# A minibinder for a YhbY family RNA-binding protein

A phenylalanine on a target helix marks the centre of this site, where side chains from two binder helices meet. The target is a YhbY family RNA-binding protein from Candidatus Bathyarchaeota archaeon, and the binder is a 78-residue minibinder. All structures and outcomes here are computed predictions, untested by experiment.

Target sequence: MKKRTVRKTRRSQTGVEKPAVRIGKKGATDSVMKEIFKHLDKEETVKVKILRTALVDEGAENIAHKVAAATGAKIVQIRGHTFTLYLPKTAKKVFIRRSAE

Starting binder: SRERRRRIARQVARVFGDGKVSYYKGKYIIEHLIQELDKEYSRELLEAMRRYYQRQPDKNIFSTAGNILIEDQLKALQ

In silico complex, binder last:
Amino acid sequence: MKKRTVRKTRRSQTGVEKPAVRIGKKGATDSVMKEIFKHLDKEETVKVKILRTALVDEGAENIAHKVAAATGAKIVQIRGHTFTLYLPKTAKKVFIRRSAE
Amino acid sequence: SRERRRRIARQVARVFGDGKVSYYKGKYIIEHLIQELDKEYSRELLEAMRRYYQRQPDKNIFSTAGNILIEDQLKALQ
Repeated sequence: MKKRTVRKTRRSQTGVEKPAVRIGKKGATDSVMKEIFKHLDKEETVKVKILRTALVDEGAENIAHKVAAATGAKIVQIRGHTFTLYLPKTAKKVFIRRSAE
Repeated sequence: SRERRRRIARQVARVFGDGKVSYYKGKYIIEHLIQELDKEYSRELLEAMRRYYQRQPDKNIFSTAGNILIEDQLKALQ
């Protein structure tokens, strides 16, 4: 599925973007998840790097999907050992209108 | 009332019972649920949810996210 309107345009500045959060051998710990939530709340997006020590038992794509499922954010890119999550404010509203019943 | 408590209990069971609750979905549901309860009942319900998550495996990413959510909501009631 190809989406040209995805938030890729946020990277038009220098073409260099550092991961905001890293996942190490302990996995998605409390502090890792809190950092992810902070960036999603502030910027609707977060770039996450998976360190080699986290890849011993799982592949990077599996880790990315687990984190996306646990947060409710959408994966917009997986590149190497890095993935980017996206959660716009409007998506949060959709969660509640139906299930409040 | 009793009927309201039963409806809230079903919402809680749906949110946490099938293991597919994401952090942001759960946050939105709990925030709306708390709006329907007074503060004392809201704290009691959140404390029950906290006990539920404490019984889950600590290594699970969902239980980690759920624990963060419940603690944040309890703090917000203070």

That phenylalanine is target F37, touched by Y23 and Y24 of binder helix 2 and I68 of binder helix 4. Swaps always name binder residues. Each variant is made from, and compared with, the working design, meaning the best so far.

## Around the central phenylalanine

Binder Y24 lies against target F37, L40, D41, L87, K92 and F95, hydrogen bonding to D41 and the backbones of F37 and T71. Binder I29 grazes target S99. Following Y24I/I29F, how does binding compare with the starting design?

Prediction: It is far worse. No reliable pose emerges, so neither swap can be singled out.

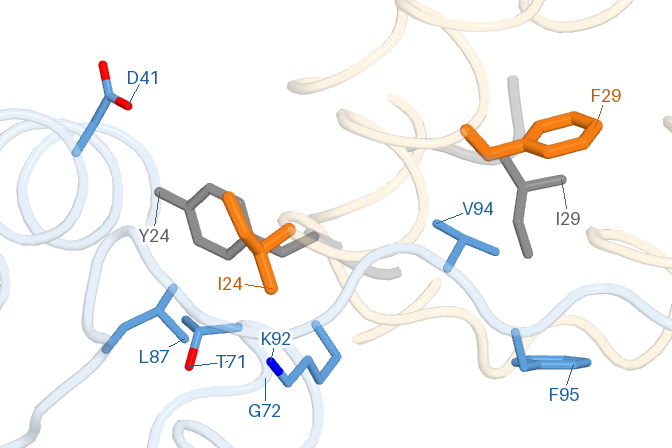
Y24I/I29F near target D41, L87, K92 and F95, with old side chains gray, new ones orange and target residues blue. Throughout, dashed lines are the polar contacts of just the one model drawn; some don't hold up in repeat predictions, and the text doesn't count them.

Y24G alone removes that tyrosine's side chain from beside target F37 and L87. Gain, loss, or wash?

Prediction: A large loss. The binder cannot be placed with confidence. Glycine offers no side-chain packing and tends to destabilise helices, and either effect could be responsible.

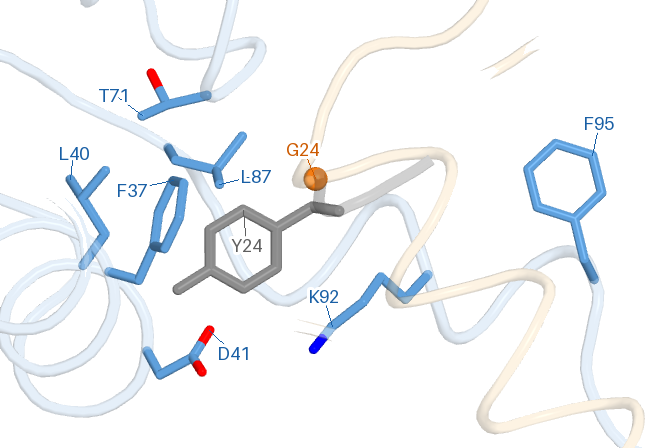
Y24G beside target F37, L40, D41 and L87.

Binder K25 rests on target F95, while binder A65, in helix 4, brushes target F37 and A70. Is K25N/A65L predicted to bind more strongly?

Prediction: No, it appears to bind far more weakly. Leucine may be too large for the alanine's place, though two swaps and an uncertain pose leave the cause open.

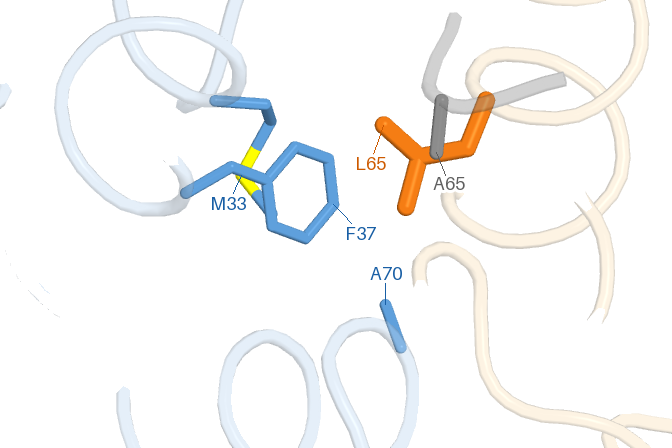
A65L beside target M33, F37 and A70.

Binder Q11, in helix 1, has no lasting target contact, and binder A65 just reaches target F37 and A70. Does Q11Y/A65W leave binding intact?

Prediction: No, it severely impairs binding. The new contacts are uncertain. A second loss with bulk at position 65 suggests crowding, although Q11Y may contribute.

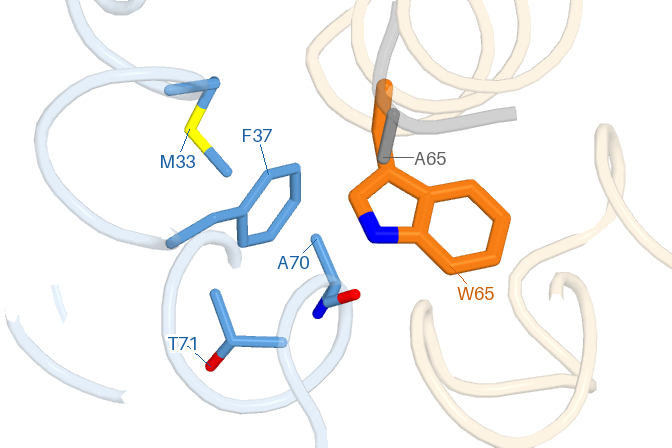
A65W among target M33, F37, A70 and T71.

Binder Y23 leans on target F37 and T71 and shares a backbone hydrogen bond with target A70. If Y23H were made, would it lose grip?

Prediction: Yes, its grip would loosen greatly. No dependable complex is modelled. Histidine could make the same backbone bond, so its smaller, more polar ring probably suits target F37 less well.

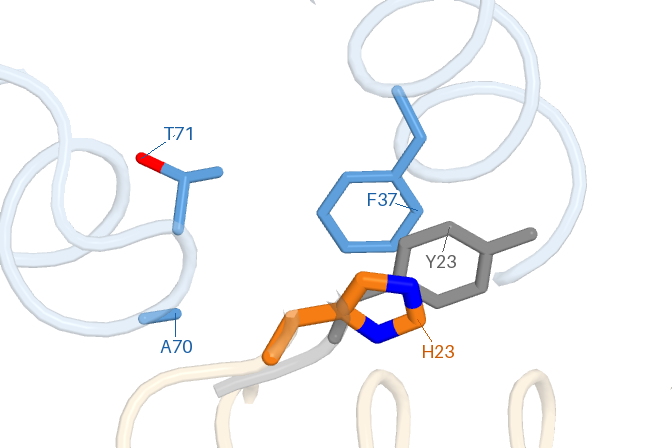
Y23H beside target F37, A70 and T71.

Binder Y28, in helix 2, touches target I96, and binder I68 lies across target D30, M33, K34 and F37. Is complex formation favoured or disfavoured by Y28F/I68E?

Prediction: Strongly disfavoured. The pose is unresolved. Placing a charge against methionine and phenylalanine is plausibly costly, but the lost hydroxyl at binder position 28 could also matter.

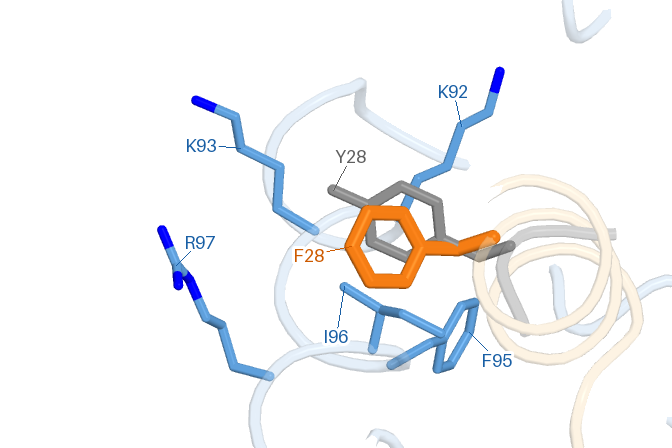
Y28F, laid onto the earlier design's pose, near target K92, F95 and I96.

## The start of helix 4 and the neighbouring helix 2

Binder I61 contacts target A28, M33, K66, V67 and A70, while binder N67 has no steady partner. Following I61W/N67R, how does the binder compare with the working design?

Prediction: It binds better, and both swaps carry forward. Binder W61 gives up target A70 but adds target I23, G27 and V32. Binder R67 forms a salt bridge with target D30, and binder T64 gains a hydrogen bond to the backbone of target A28. The broad indole seems to fill a largely nonpolar recess while arginine complements a nearby acid, but their contributions cannot be separated.

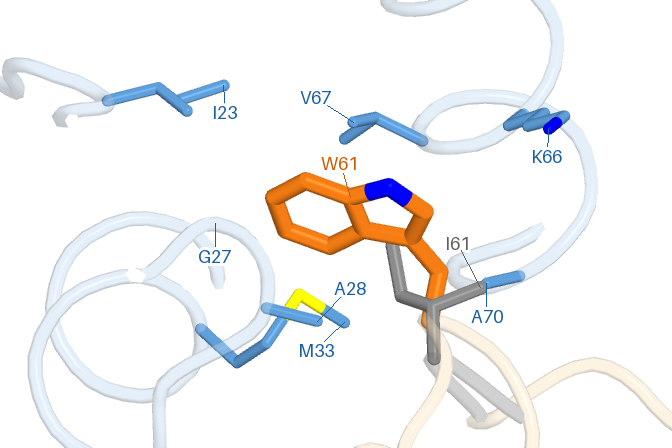
I61W among target I23, G27, A28, M33, K66 and V67.

Binder K25 now has no steady contact, and binder F62 covers target A69 and A70. A quick check on K25Q/F62L: gain, loss, or wash?

Prediction: A large loss. There is no trustworthy pose to inspect. A flat ring may cover the two alanines better than branched leucine does, though K25Q cannot be cleared.

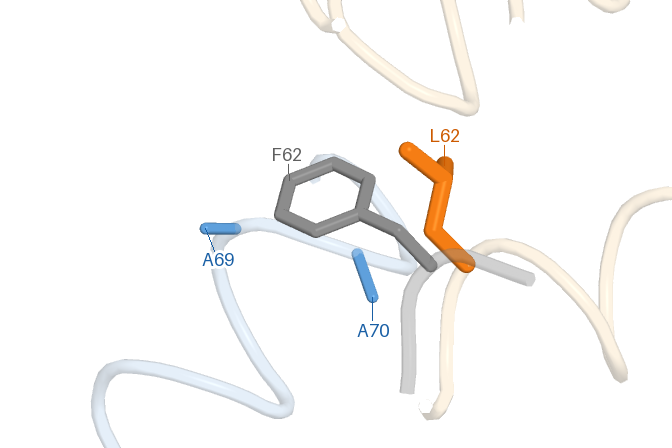
F62L, laid onto the earlier design's pose, beside target A69 and A70.

Binder Y24 still has its hydrogen bonds and touches target F37, L40, D41, L87 and K92. Is Y24I alone predicted to bind more strongly?

Prediction: No, it appears comparable, and the working design keeps tyrosine. Binder I24 sits against target L87, K92 and F95 without the old hydrogen bonds, so nonpolar packing apparently suffices here. The earlier Y24I/I29F loss may therefore reflect I29F, or the absence of binder W61 and R67.

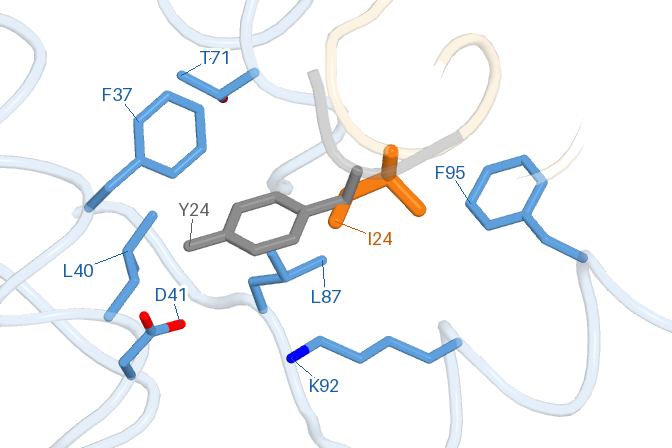
Y24I among target F37, D41, L87, K92 and F95.

Binder N60, in the loop before helix 4, skims target A28. Binder T64 bonds to that residue's backbone and touches both it and target M33. Does N60T/T64L leave binding intact?

Prediction: No, it greatly impairs binding. The binder finds no convincing placement. Leucine lacks threonine's hydroxyl, and the asparagine may help start the helix, so either swap could be costly.

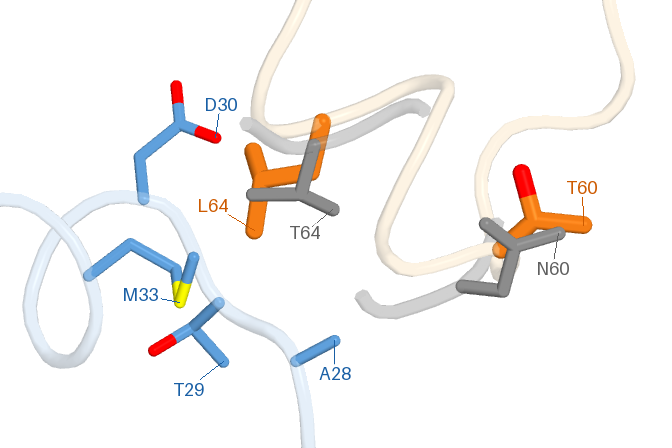
N60T/T64L, laid onto the earlier design's pose, near target A28, T29, D30 and M33.

Binder Y24 occupies the patch around target F37 and L87, and binder H32, further along helix 2, meets target I96. Would Y24G/H32E lose grip?

Prediction: Yes, its grip would loosen sharply. The contacts are unresolved. The result agrees with Y24G alone, so it says little about glutamate at position 32.

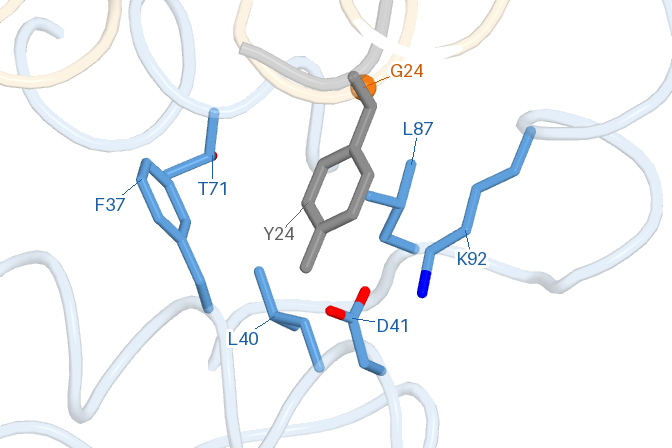
Y24G near target F37, L40, D41 and L87.

Binder T64 nestles against target A28 and M33, hydrogen bonding to the alanine's backbone. Is complex formation favoured or disfavoured by T64N?

Prediction: Strongly disfavoured. No credible pose results. Asparagine can also donate hydrogen bonds, so the position probably depends on threonine's particular shape, with a hydroxyl and a methyl close to the backbone.

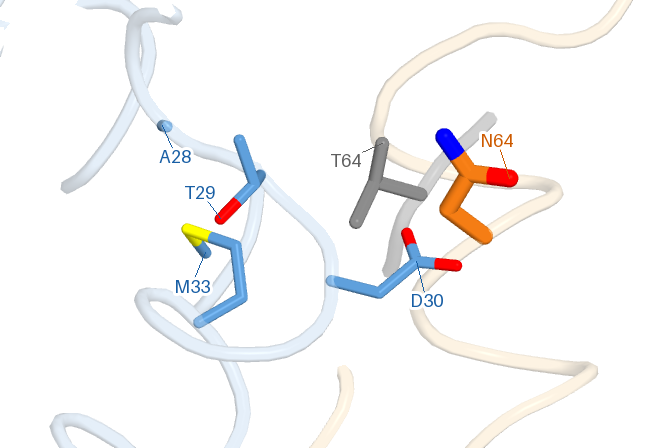
T64N beside target A28, T29, D30 and M33.

## Along helices 2 and 4

Binder E36, in helix 2, makes no regular target contact, while binder R67 pairs with target D30. Following E36V/R67W, how does the binder compare with the working design?

Prediction: It binds far worse. Its placement is uncertain. Tryptophan cannot keep the salt bridge, which is a likely cost, but valine may also weaken helix 2.

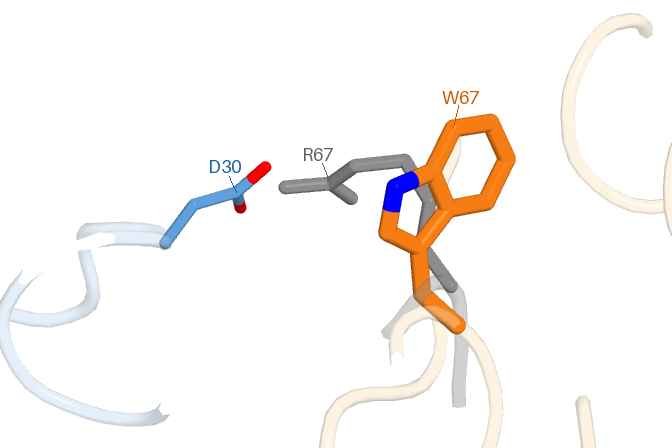
R67W, laid onto the earlier design's pose, beside target D30.

Binder Y24 contacts target F37 and its neighbours, and binder T64 contacts target A28 and M33. Is Y24G/T64I a gain, a loss, or a wash?

Prediction: A large loss. No clear complex emerges. Isoleucine keeps threonine's branching without its hydroxyl, but Y24G could explain the whole result.

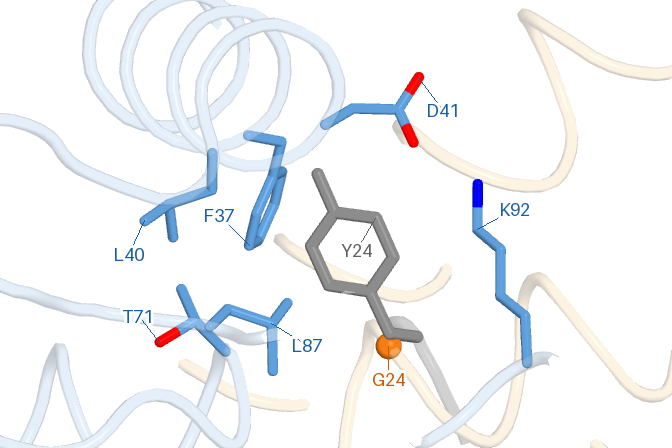
Y24G near target F37, D41, T71 and K92.

Binder A65 lightly touches target M33, F37 and A70. Is A65L alone predicted to bind more strongly?

Prediction: No, it appears to bind far more weakly. The pose is unreliable, but this time the swap is isolated. Alanine's light contact apparently does not signal spare room, and leucine probably pushes helix 4 away from the target.

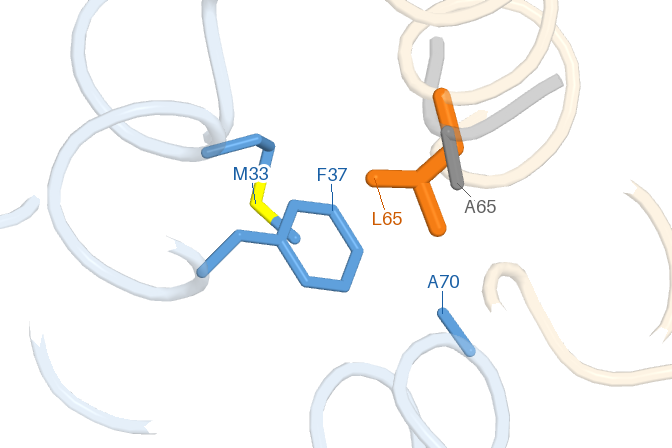
A65L facing target M33, F37 and A70.

In helix 2, binder I29 now rests against target I96, and binder Q35 has no steady partner. Does I29V/Q35R leave binding intact?

Prediction: Yes, and it improves it, so both swaps join the working design. Binder V29 only grazes target S99, and binder R35 makes no lasting contact. These contacts do not explain the gain, and neither swap can take sole credit.

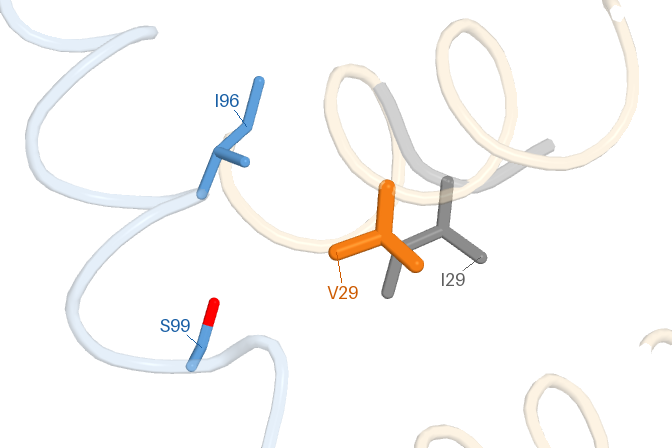
I29V near target I96 and S99.

Binder I68 spans target D30, M33, K34 and F37. If I68T were made, would it lose grip?

Prediction: Yes, its grip would loosen greatly. The new contacts cannot be read reliably. Threonine is smaller and more polar, so this position likely needs nonpolar bulk, which also fits the Y28F/I68E result.

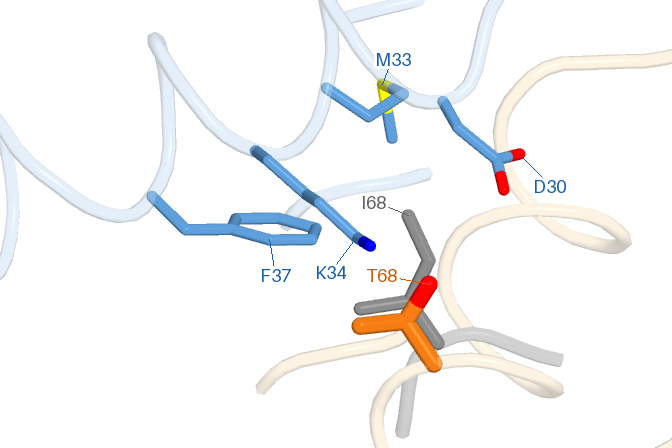
I68T, laid onto the earlier design's pose, beside target D30, M33, K34 and F37.

Binder Y28 now lies along target K92, F95 and I96, while binder N60 brushes target A28. Is complex formation favoured or disfavoured by Y28M/N60F?

Prediction: Strongly disfavoured. There is no settled pose. Methionine may cover the target helix less well than a ring, or phenylalanine may disturb the binder loop.

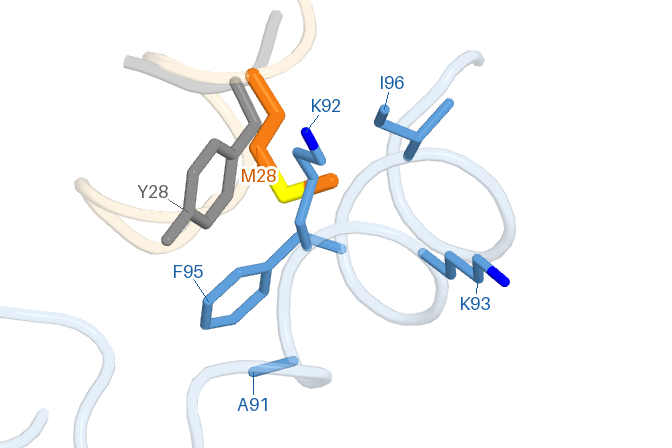
Y28M, laid onto the earlier design's pose, near target A91, K92, F95 and I96.

The methyl group of binder A65 still just reaches target M33, F37 and A70. Following A65G, how does the binder compare with the working design?

Prediction: It binds better, and the swap is kept. Binder G65 lightly touches target M33 and F37. Elsewhere, binder V15 and V29 now pack against target S99, and binder Y28 against target A91. Removing the methyl may let the binder settle closer, outweighing glycine's usual cost in a helix.

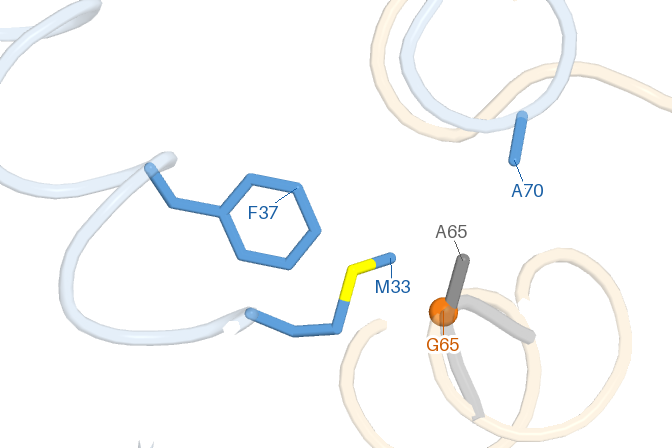
A65G facing target M33, F37 and A70.

## The whole interface

The best design carries I29V/Q35R/I61W/A65G/N67R and is predicted to bind far better than the start, with a confidently modelled interface.

Final binder: SRERRRRIARQVARVFGDGKVSYYKGKYVIEHLIRELDKEYSRELLEAMRRYYQRQPDKNWFSTGGRILIEDQLKALQ

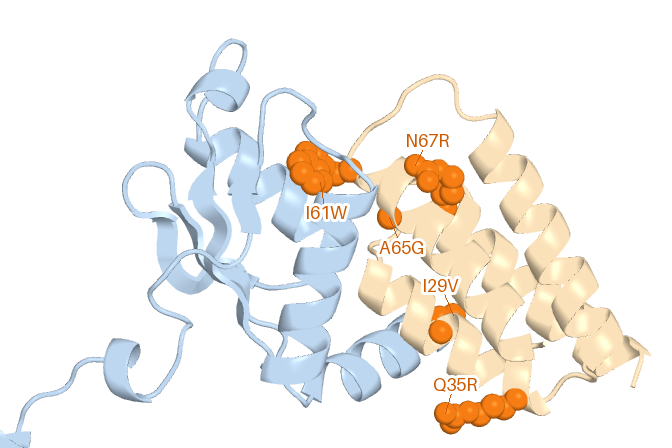
The final complex, with the target pale blue, the binder pale orange and side chains that differ from the start as orange spheres.

On binder helix 4, the predictions favour tryptophan at 61, reaching target I23 and V32, together with arginine at 67 opposite target D30. They favour threonine at 64 for the backbone of target A28, and nonpolar isoleucine at 68 against target F37. Position 65 does best with glycine, ahead of alanine.

On binder helix 2, they favour tyrosine at 23 against target F37, and a substantial packing side chain at 24, where tyrosine and isoleucine are comparable once binder W61 and R67 are present. The aromatic binder residues Y28 and F62 seem worth keeping, though the evidence comes only from paired swaps. Binder V29 and R35 are favoured as a pair, even though R35 ends up near the like charge of target K92.

The predictions argue against bulk at binder position 65, glycine at 24, histidine at 23, asparagine at 64 and polar side chains at 68. Overall, they favour a binder that surrounds target F37 with aromatic and nonpolar side chains and leaves helix 4 room to sit close.